The surface this binder covers is a helix of an NlpC/P60 family protein from Arcobacter sp. FWKO B, together with the loop that follows it and the strands alongside. It mixes exposed hydrophobic side chains with acidic and other polar ones. The binder is a 120-residue nanobody, numbered sequentially along its chain, as is the target.

Target sequence: MLLQKRFYLVKRVISACLLFLTTTLISDPLNSAEPSVFTETHDTKQAPLEVKNNQNFVEDVKTFLDTEYKKLQDKILEFAFSFLGQGYKFGASAKSAKTDCSLYTKNVFAKLGIDLPRTSFEQSNLGKLVSKDELQVGDLLFFRTYKRTPSHVGIYIGDNQMIHASFNSNEVKIDSLDKKYYKDRFLFAKRVI

Starting binder: QVQLVESGGGLVQAGGSLRLSCAASGSTFNIRLMGWYRQAPGKQREVVATSSLGGITNYADSVKGRFTISRDNDKNTVDLQMNNLKPEDTADYYCRALQLGPSYKVYDYWGQGTQVTVSS

Backbone model:
Amino acid sequence: MLLQKRFYLVKRVISACLLFLTTTLISDPLNSAEPSVFTETHDTKQAPLEVKNNQNFVEDVKTFLDTEYKKLQDKILEFAFSFLGQGYKFGASAKSAKTDCSLYTKNVFAKLGIDLPRTSFEQSNLGKLVSKDELQVGDLLFFRTYKRTPSHVGIYIGDNQMIHASFNSNEVKIDSLDKKYYKDRFLFAKRVI
Amino acid sequence: QVQLVESGGGLVQAGGSLRLSCAASGSTFNIRLMGWYRQAPGKQREVVATSSLGGITNYADSVKGRFTISRDNDKNTVDLQMNNLKPEDTADYYCRALQLGPSYKVYDYWGQGTQVTVSS
């Protein structure tokens, strides 16, 4: 919850700042009453200085956003790995949860303050669609196993690997996406962060 | 890479305490998880407790309130304080470390284990 809200708030502020910056730099010669629309003085070459300052600010904002996103990915890895080797009985009050890996993903993302729905099918309807060659750490991976619709979900952890609650071993484990079983059953990925 | 050495096992009476220690040596950068696992005779290996690089801990239900995991990131050690030991805690205890490489490649290391025997 807090990390998700923090990330969205930062993203909204940065987007507003970028829009404001471009608008003020591009459009305000019409306010010729010397507004400090930009920090330049009228005595100097305003265009080169304004362009240089705008470029530096945009670079700093991009670096900040990239850094905050990587911190979120690191948190996902931390929470995901913390369940490694635990039996899927962790959601034990749901006796059928052994056949549904989505409780694992729900528990991991709950530690980030992100409330995923209970089933893999419902989770598959969230977020932005991601192509396989654009996968990033934290992306949800959806597979068809016993149904033609999404019936299994895992978390992408990089290097063509996922962490998930495995049916066969009834525990949280890491598997390669290059294994024929998962390669043949992969449907799509979703980004929810 | 990384070598894990466990210590602190032994024989203890029920109700007693032991402290296990594990030290990681070698190329120990970016060890994301350290933890303790155990295997009793005739049973599968199971997780006991884990500690992440950022201080997130998890415990098996059977040991909550009795065992405490602590990790020193500077020394690359992980300790397991085991209190109020029971005969069912008898097992080989293994240290585990999960290291993440620059391309997100996962390296999974295990120690040789240390025996804990709890007598009734």
């Amino acid at each position: 919850m807090l990390l998700q809200k923090r990330f969205y708030l930062v993203k909204r502020v940065i987007s507003a700042c970028l829009l404001f910056l471009t608008t003020t730099l591009i459009s305000d010669p019409l306010n010729s009453a010397e507004p400090s629309v930009f920090t330049e003085t009228h005595d100097t070459k305003q265009a080169p200085l304004e362009v240089k300052n705008n470029q530096n600010f945009v670079e700093d904002v991009k670096t900040f956003l990239d850094t905050e996103y990587k911190k979120l990915q690191d948190k996902i890895l931390e929470f995901a790995f913390s369940f490694l080797g635990q039996g899927y009985k962790f959601g034990a009050s749901a006796k059928s949860a052994k056949t549904d890996c989505s409780l694992y993903t729900k528990n991991v993302f709950a530690k980030l303050g992100i409330d995923l729905p209970r089933t893999s099918f419902e989770q598959s309807n969230l977020g932005k669609l991601v192509s396989k060659d654009e996968l990033q750490v934290g992306d949800l991976l959806f597979f068809r196993t016993y149904k033609r619709t999404p019936s299994h979900v895992g978390i992408y952890i990089g290097d063509n690997q996922m962490i998930h609650a495995s049916f066969n071993s009834n525990e949280v484990k890491i598997d390669s996406l290059d294994k024929k079983y998962y390669k043949d059953r992969f449907l799509f990925a979703k980004r929810v962060i | 890479q990384v070598q894990l050495v466990e210590s602190g096992g032994g024989l203890v009476q029920a109700g007693g305490s032991l402290r296990l220690s594990c030290a990681a040596s070698g190329s120990t950068f970016n060890i994301r998880l350290m933890g303790w696992y155990r295997q009793a005779p005739g049973k599968q290996r199971e997780v006991v407790a884990t500690s992440s690089l950022g201080g997130i801990t998890n415990y098996a239900d059977s040991v909550k309130g009795r065992f405490t995991i602590s990790r020193d990131n500077d020394k690359n050690t992980v300790d397991l304080q085991m209190n109020n030991l029971k005969p069912e805690d008898t097992a080989d205890y293994y240290c585990r470390a999960l290291q993440l490489g620059p391309s997100y490649k996962v390296y999974d290391y295990w120690g040789q284990g240390t025996q804990v025997t709890v007598s009734s």

Every structure and every effect on binding described here is computed, and none is measured. Each step edits the running best and is compared with it.

We begin with G54T in CDR2, where the binder's glycine makes a backbone hydrogen bond to the target's E78. If G54T is engineered into this binder, the target is predicted to find it an essentially unchanged partner. Threonine packs against E78 but loses the hydrogen bond, apparently an even trade. The glycine stays.

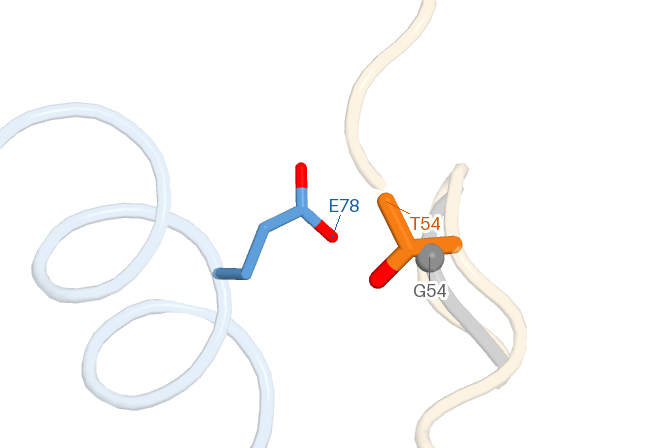
G54T beside the target's E78, with the old side chain gray, the new one orange and target residues blue. Here and below, any dashes link polar atoms that lie close in one sampled model; the text goes by what most predictions agree on, which may be fewer bonds.

The next step pairs L33W with G54Y. L33, in CDR1, rests on the target's F81 and L84, while G54 bonds to E78. For this variant, the predicted affinity declines sharply, and no reliable bound structure emerges. Two large rings may crowd the helix, though neither edit can be blamed individually.

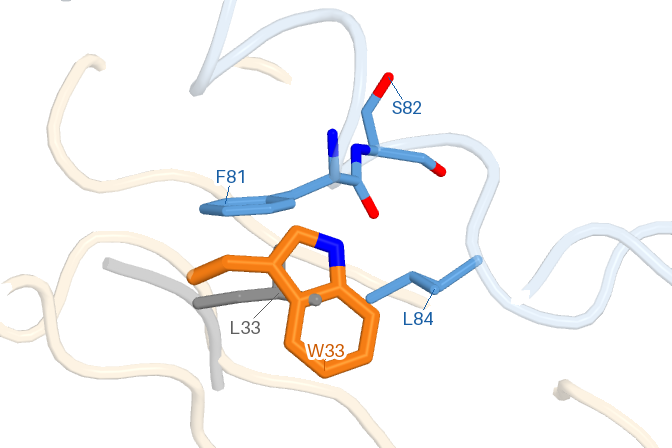
L33W with the target's F81, S82 and L84.

L33K and T50R then alter the same leucine and a CDR2 threonine that hydrogen-bonds to the backbone of the target's S82. The thing to know about this pair is that it greatly weakens the modelled interaction. Its placement is uncertain, but two long, charged side chains plausibly suit this largely uncharged patch poorly.

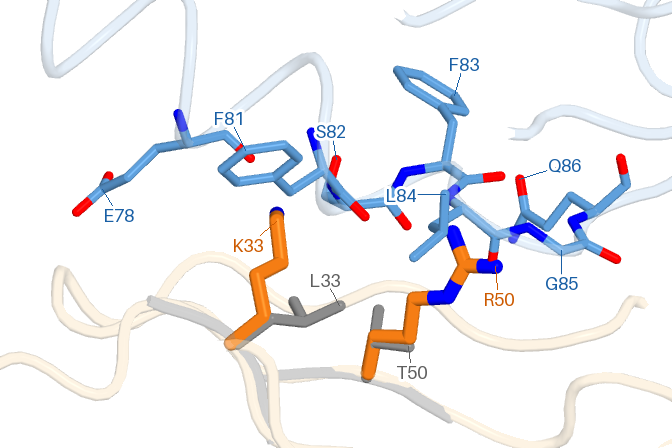
L33K and T50R, laid onto the earlier pose, near the target's F81, S82 and L84.

I56G removes a CDR2 side chain that lies across the target's E78, F79 and S82. The variant is predicted to be affinity-lowering, and its binding geometry is unresolved. Glycine presumably leaves this part of the helix uncovered and makes the loop more flexible.

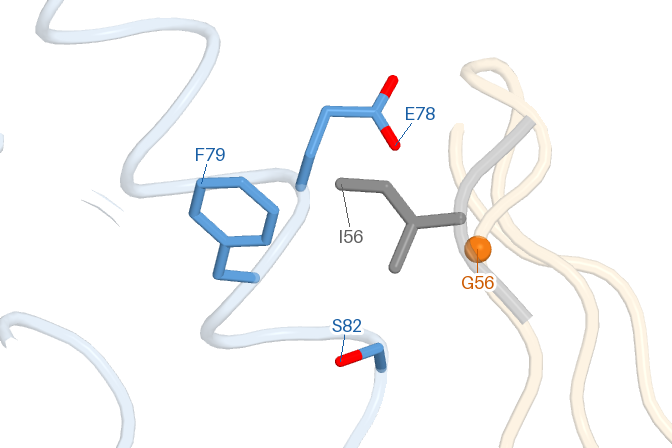
I56G with the target's E78, F79 and S82.

N58L replaces a CDR2 asparagine that hydrogen-bonds to both the backbone and side chain of the target's S82. With this edit, the target is expected to find the binder a looser partner. No dependable complex is obtained, but leucine's side chain cannot form either bond, which likely explains the loss. The starting design remains the running best.

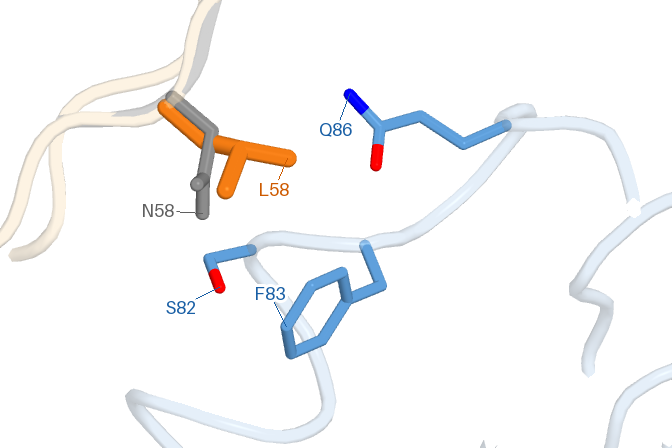
N58L with the target's S82, F83 and Q86.

L53R in CDR2 comes together with S103G in CDR3. The old residues only graze the target, L53 at E78 and S103 at D159. For this variant, the computed affinity improves. The new residues are just as peripheral, so the contacts do not explain the gain, although arginine may favor the acidic surroundings. Both edits enter the running best.

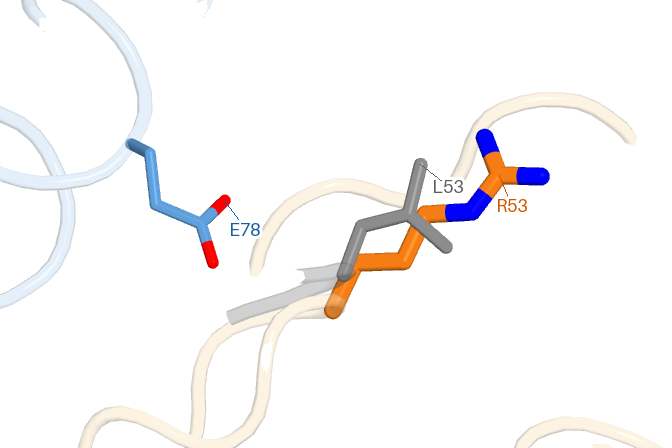
L53R near the target's E78.

G103S restores the serine while keeping R53, replacing a glycine that scarcely reaches the target's D159. This reversal weakens the predicted interaction. Serine makes no more contact than glycine, so glycine's advantage may lie in the backbone shapes it allows CDR3. G103 thus contributes and is retained, while the share due to R53 remains unsettled.

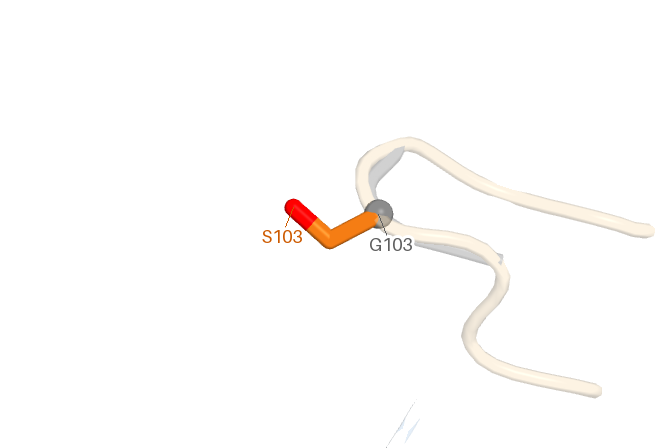
G103S, with no target residue close enough to be drawn.

L33V shortens the leucine that spans the target's F81 and L84. The model classes this variant as affinity-lowering. Valine still meets F81 but falls short of L84, and the binder's L98 loses L84 as well. Hydrophobic character alone seems insufficient here without the reach to go with it.

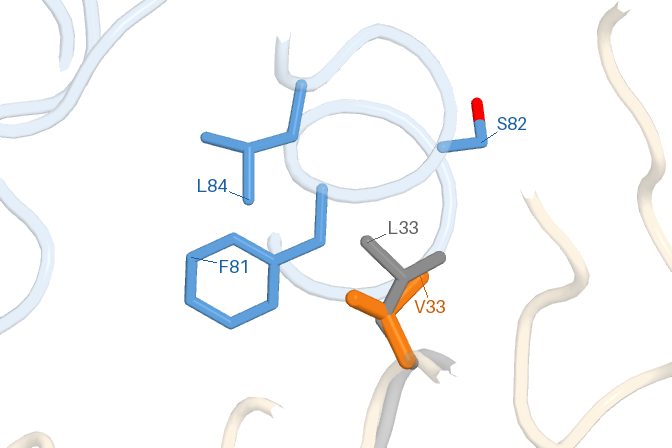
L33V with the target's F81, S82 and L84.

V106M changes a CDR3 valine nestled against the target's Q161 and I174. Given this edit, the target is predicted to find the binder a much looser partner. The complex cannot be modelled with confidence, and the site may have too little room for a longer side chain.

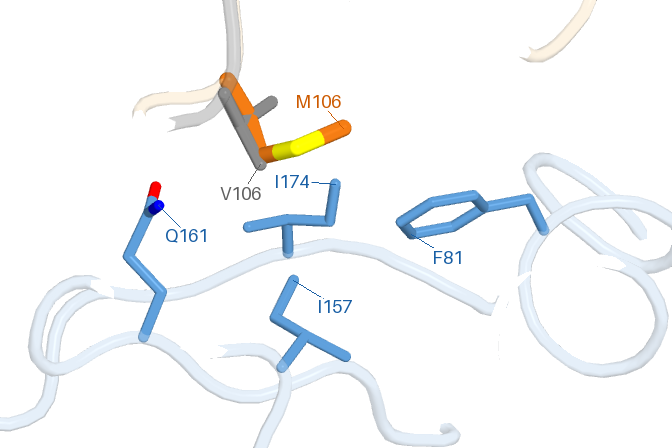
V106M among the target's F81, I157, Q161 and I174.

L98E alters the CDR3 leucine that contacts the target's F81, L84 and I174. For the L98E variant, the predicted affinity falls steeply, with no convincing arrangement of the two proteins. A carboxylate among these hydrophobic residues would probably give up its water without finding a polar partner.

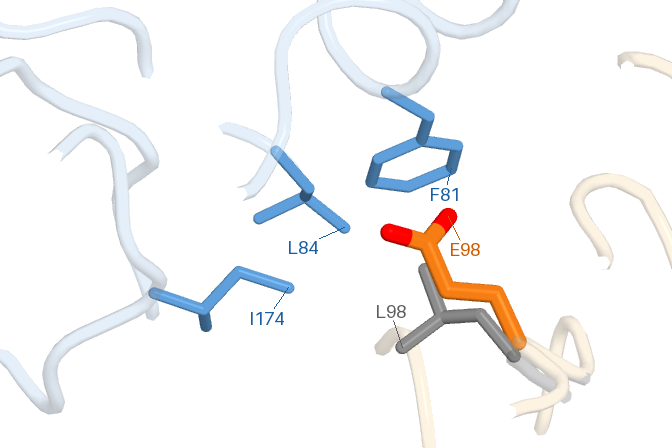
L98E, laid onto the earlier pose, with the target's F81, L84 and I174.

V106T returns to the valine beside the target's Q161 and I174. This edit strengthens the modelled interaction. Threonine gives up the packing contacts but hydrogen-bonds to Q161. It is nearly valine's size and shape, so it likely adds a polar partner without demanding the space methionine would. T106 joins R53 and G103 in the running best.

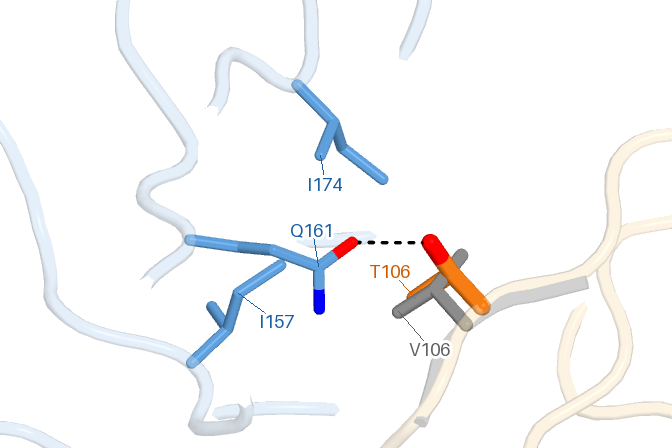
V106T with the target's I157, Q161 and I174.

K105R exchanges a CDR3 lysine that only brushes the target's D159 and Q161. The variant is computed to be affinity-preserving. Arginine forms a salt bridge with D159, and the binder's T106 picks up packing on I174, yet these bring no clear benefit. Ion pairs at an interface rim often add little because water competes for both charges. The lysine is kept.

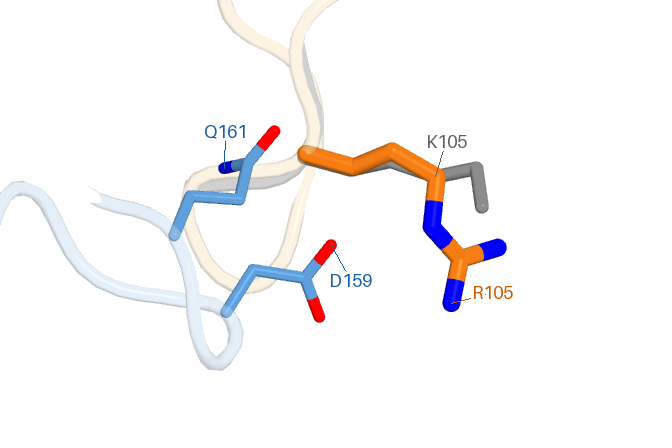
K105R with the target's D159 and Q161.

Y104W enlarges a CDR3 tyrosine that lies against the target's L77, V137 and G158 and makes a backbone hydrogen bond to Q161. The target is expected to find this variant a far looser partner. Tryptophan keeps all three packing contacts, and the binder's S52 gains one with E78, but the bond to Q161 disappears. The larger ring may push the CDR3 backbone out of position.

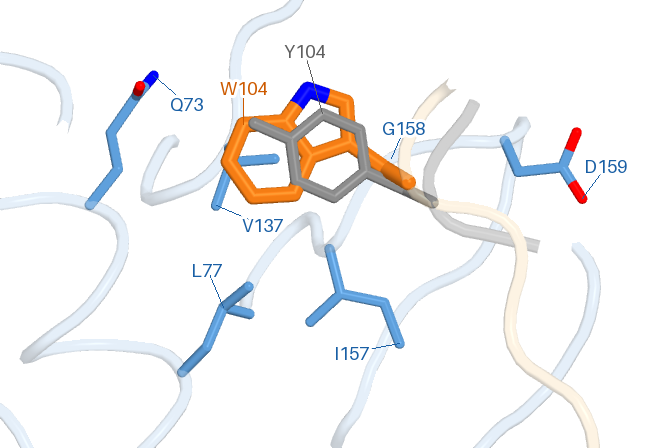
Y104W with the target's L77, V137, G158 and D159.

S52T adds a methyl group to a CDR2 serine that, in the running best, hydrogen-bonds to the target's E78. For the S52T variant, the predicted affinity rises. Threonine preserves that bond and also packs on E78 and S82, which appears to outweigh the loss of a hydrogen bond from the binder's R32 to the backbone of the target's D74. T52 is carried forward.

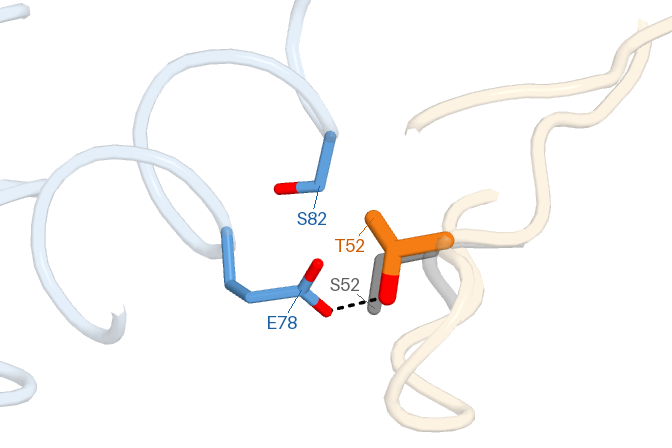
S52T with the target's E78 and S82.

T50S is combined with R96P. T50 bonds to the backbone of the target's S82, and R96, at the base of CDR3, lightly touches L84 and G85. Together the edits greatly weaken the computed interaction and leave the binding mode undefined. Serine keeps a hydroxyl, whereas proline could distort the strand leading into CDR3, but this step cannot separate their effects.

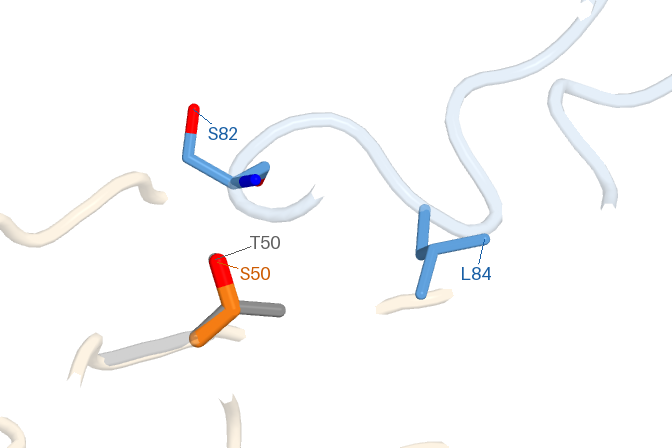
T50S, laid onto the earlier pose, with the target's S82 and L84.

L33M revisits the leucine on the target's F81 and L84. This variant is predicted to preserve affinity. Methionine reaches both residues, supporting the idea that a sufficiently long hydrophobic chain is what matters. Elsewhere, the binder's T50 gains packing on S82 and its D61 loses contact with the target's A97. Leucine stays.

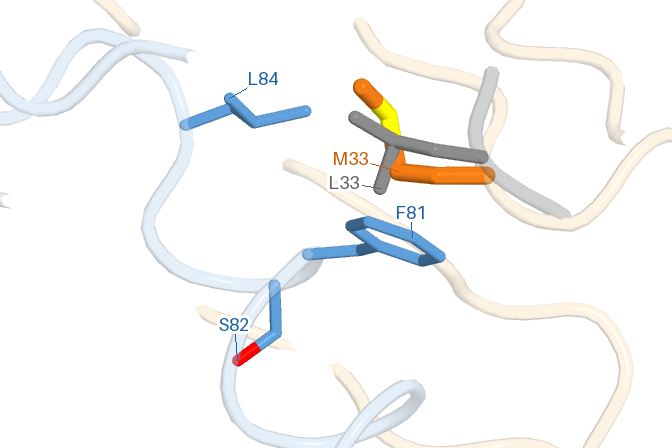
L33M with the target's F81, S82 and L84.

Y104L puts an aliphatic side chain in place of the tyrosine that touches the target's L77, V137, G158 and Q161. The target is predicted to find this binder much the same partner as before. Leucine loses L77 and V137 but keeps G158 and the backbone bond to Q161, while the binder's K105 gains a salt bridge with D159. Set beside tryptophan, this suggests that the backbone bond matters more than the extent of ring packing. Tyrosine is retained.

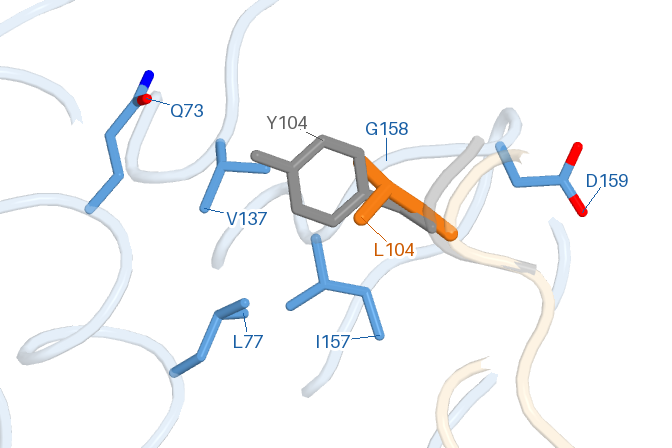
Y104L with the target's L77, V137, G158 and D159.

The best design overall carries S52T, L53R, S103G and V106T. It is predicted to bind far better than the starting nanobody, with a confidently modelled interface.

Final binder: QVQLVESGGGLVQAGGSLRLSCAASGSTFNIRLMGWYRQAPGKQREVVATSTRGGITNYADSVKGRFTISRDNDKNTVDLQMNNLKPEDTADYYCRALQLGPGYKTYDYWGQGTQVTVSS

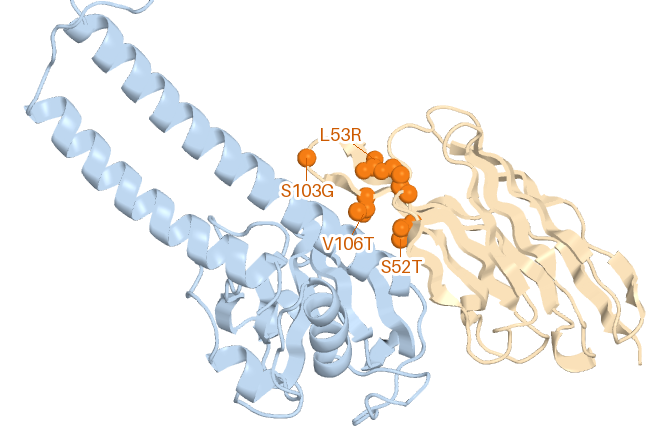
The final complex, with the target pale blue, the binder pale orange and the side chains that differ from the start as orange spheres.

For this target, the predictions favor a hydrophobic center bordered by well-fitted hydrogen bonds. The target's F81, L84 and I174 call for nonpolar cover, supplied by leucine or methionine at binder position 33 and leucine at 98. Along the helix, the binder's I56 provides packing, T50 and N58 bond to the target's S82, and threonine at 52 both bonds to and packs on E78. The binder's R32, never varied, pairs with the target's D74 and E78. In CDR3, the models prefer glycine at 103, tyrosine or leucine at 104 with its backbone bond to the target's Q161 intact, and a small hydroxyl-bearing threonine at 106.

They disfavor negative charge at 98, shorter side chains at 33 or 56, loss of the amide at 58, and extra bulk at 104 or 106. An added salt bridge at the rim offers little, and the most useful edits at the interface keep an existing side chain's size nearly the same while adding a hydroxyl or a methyl.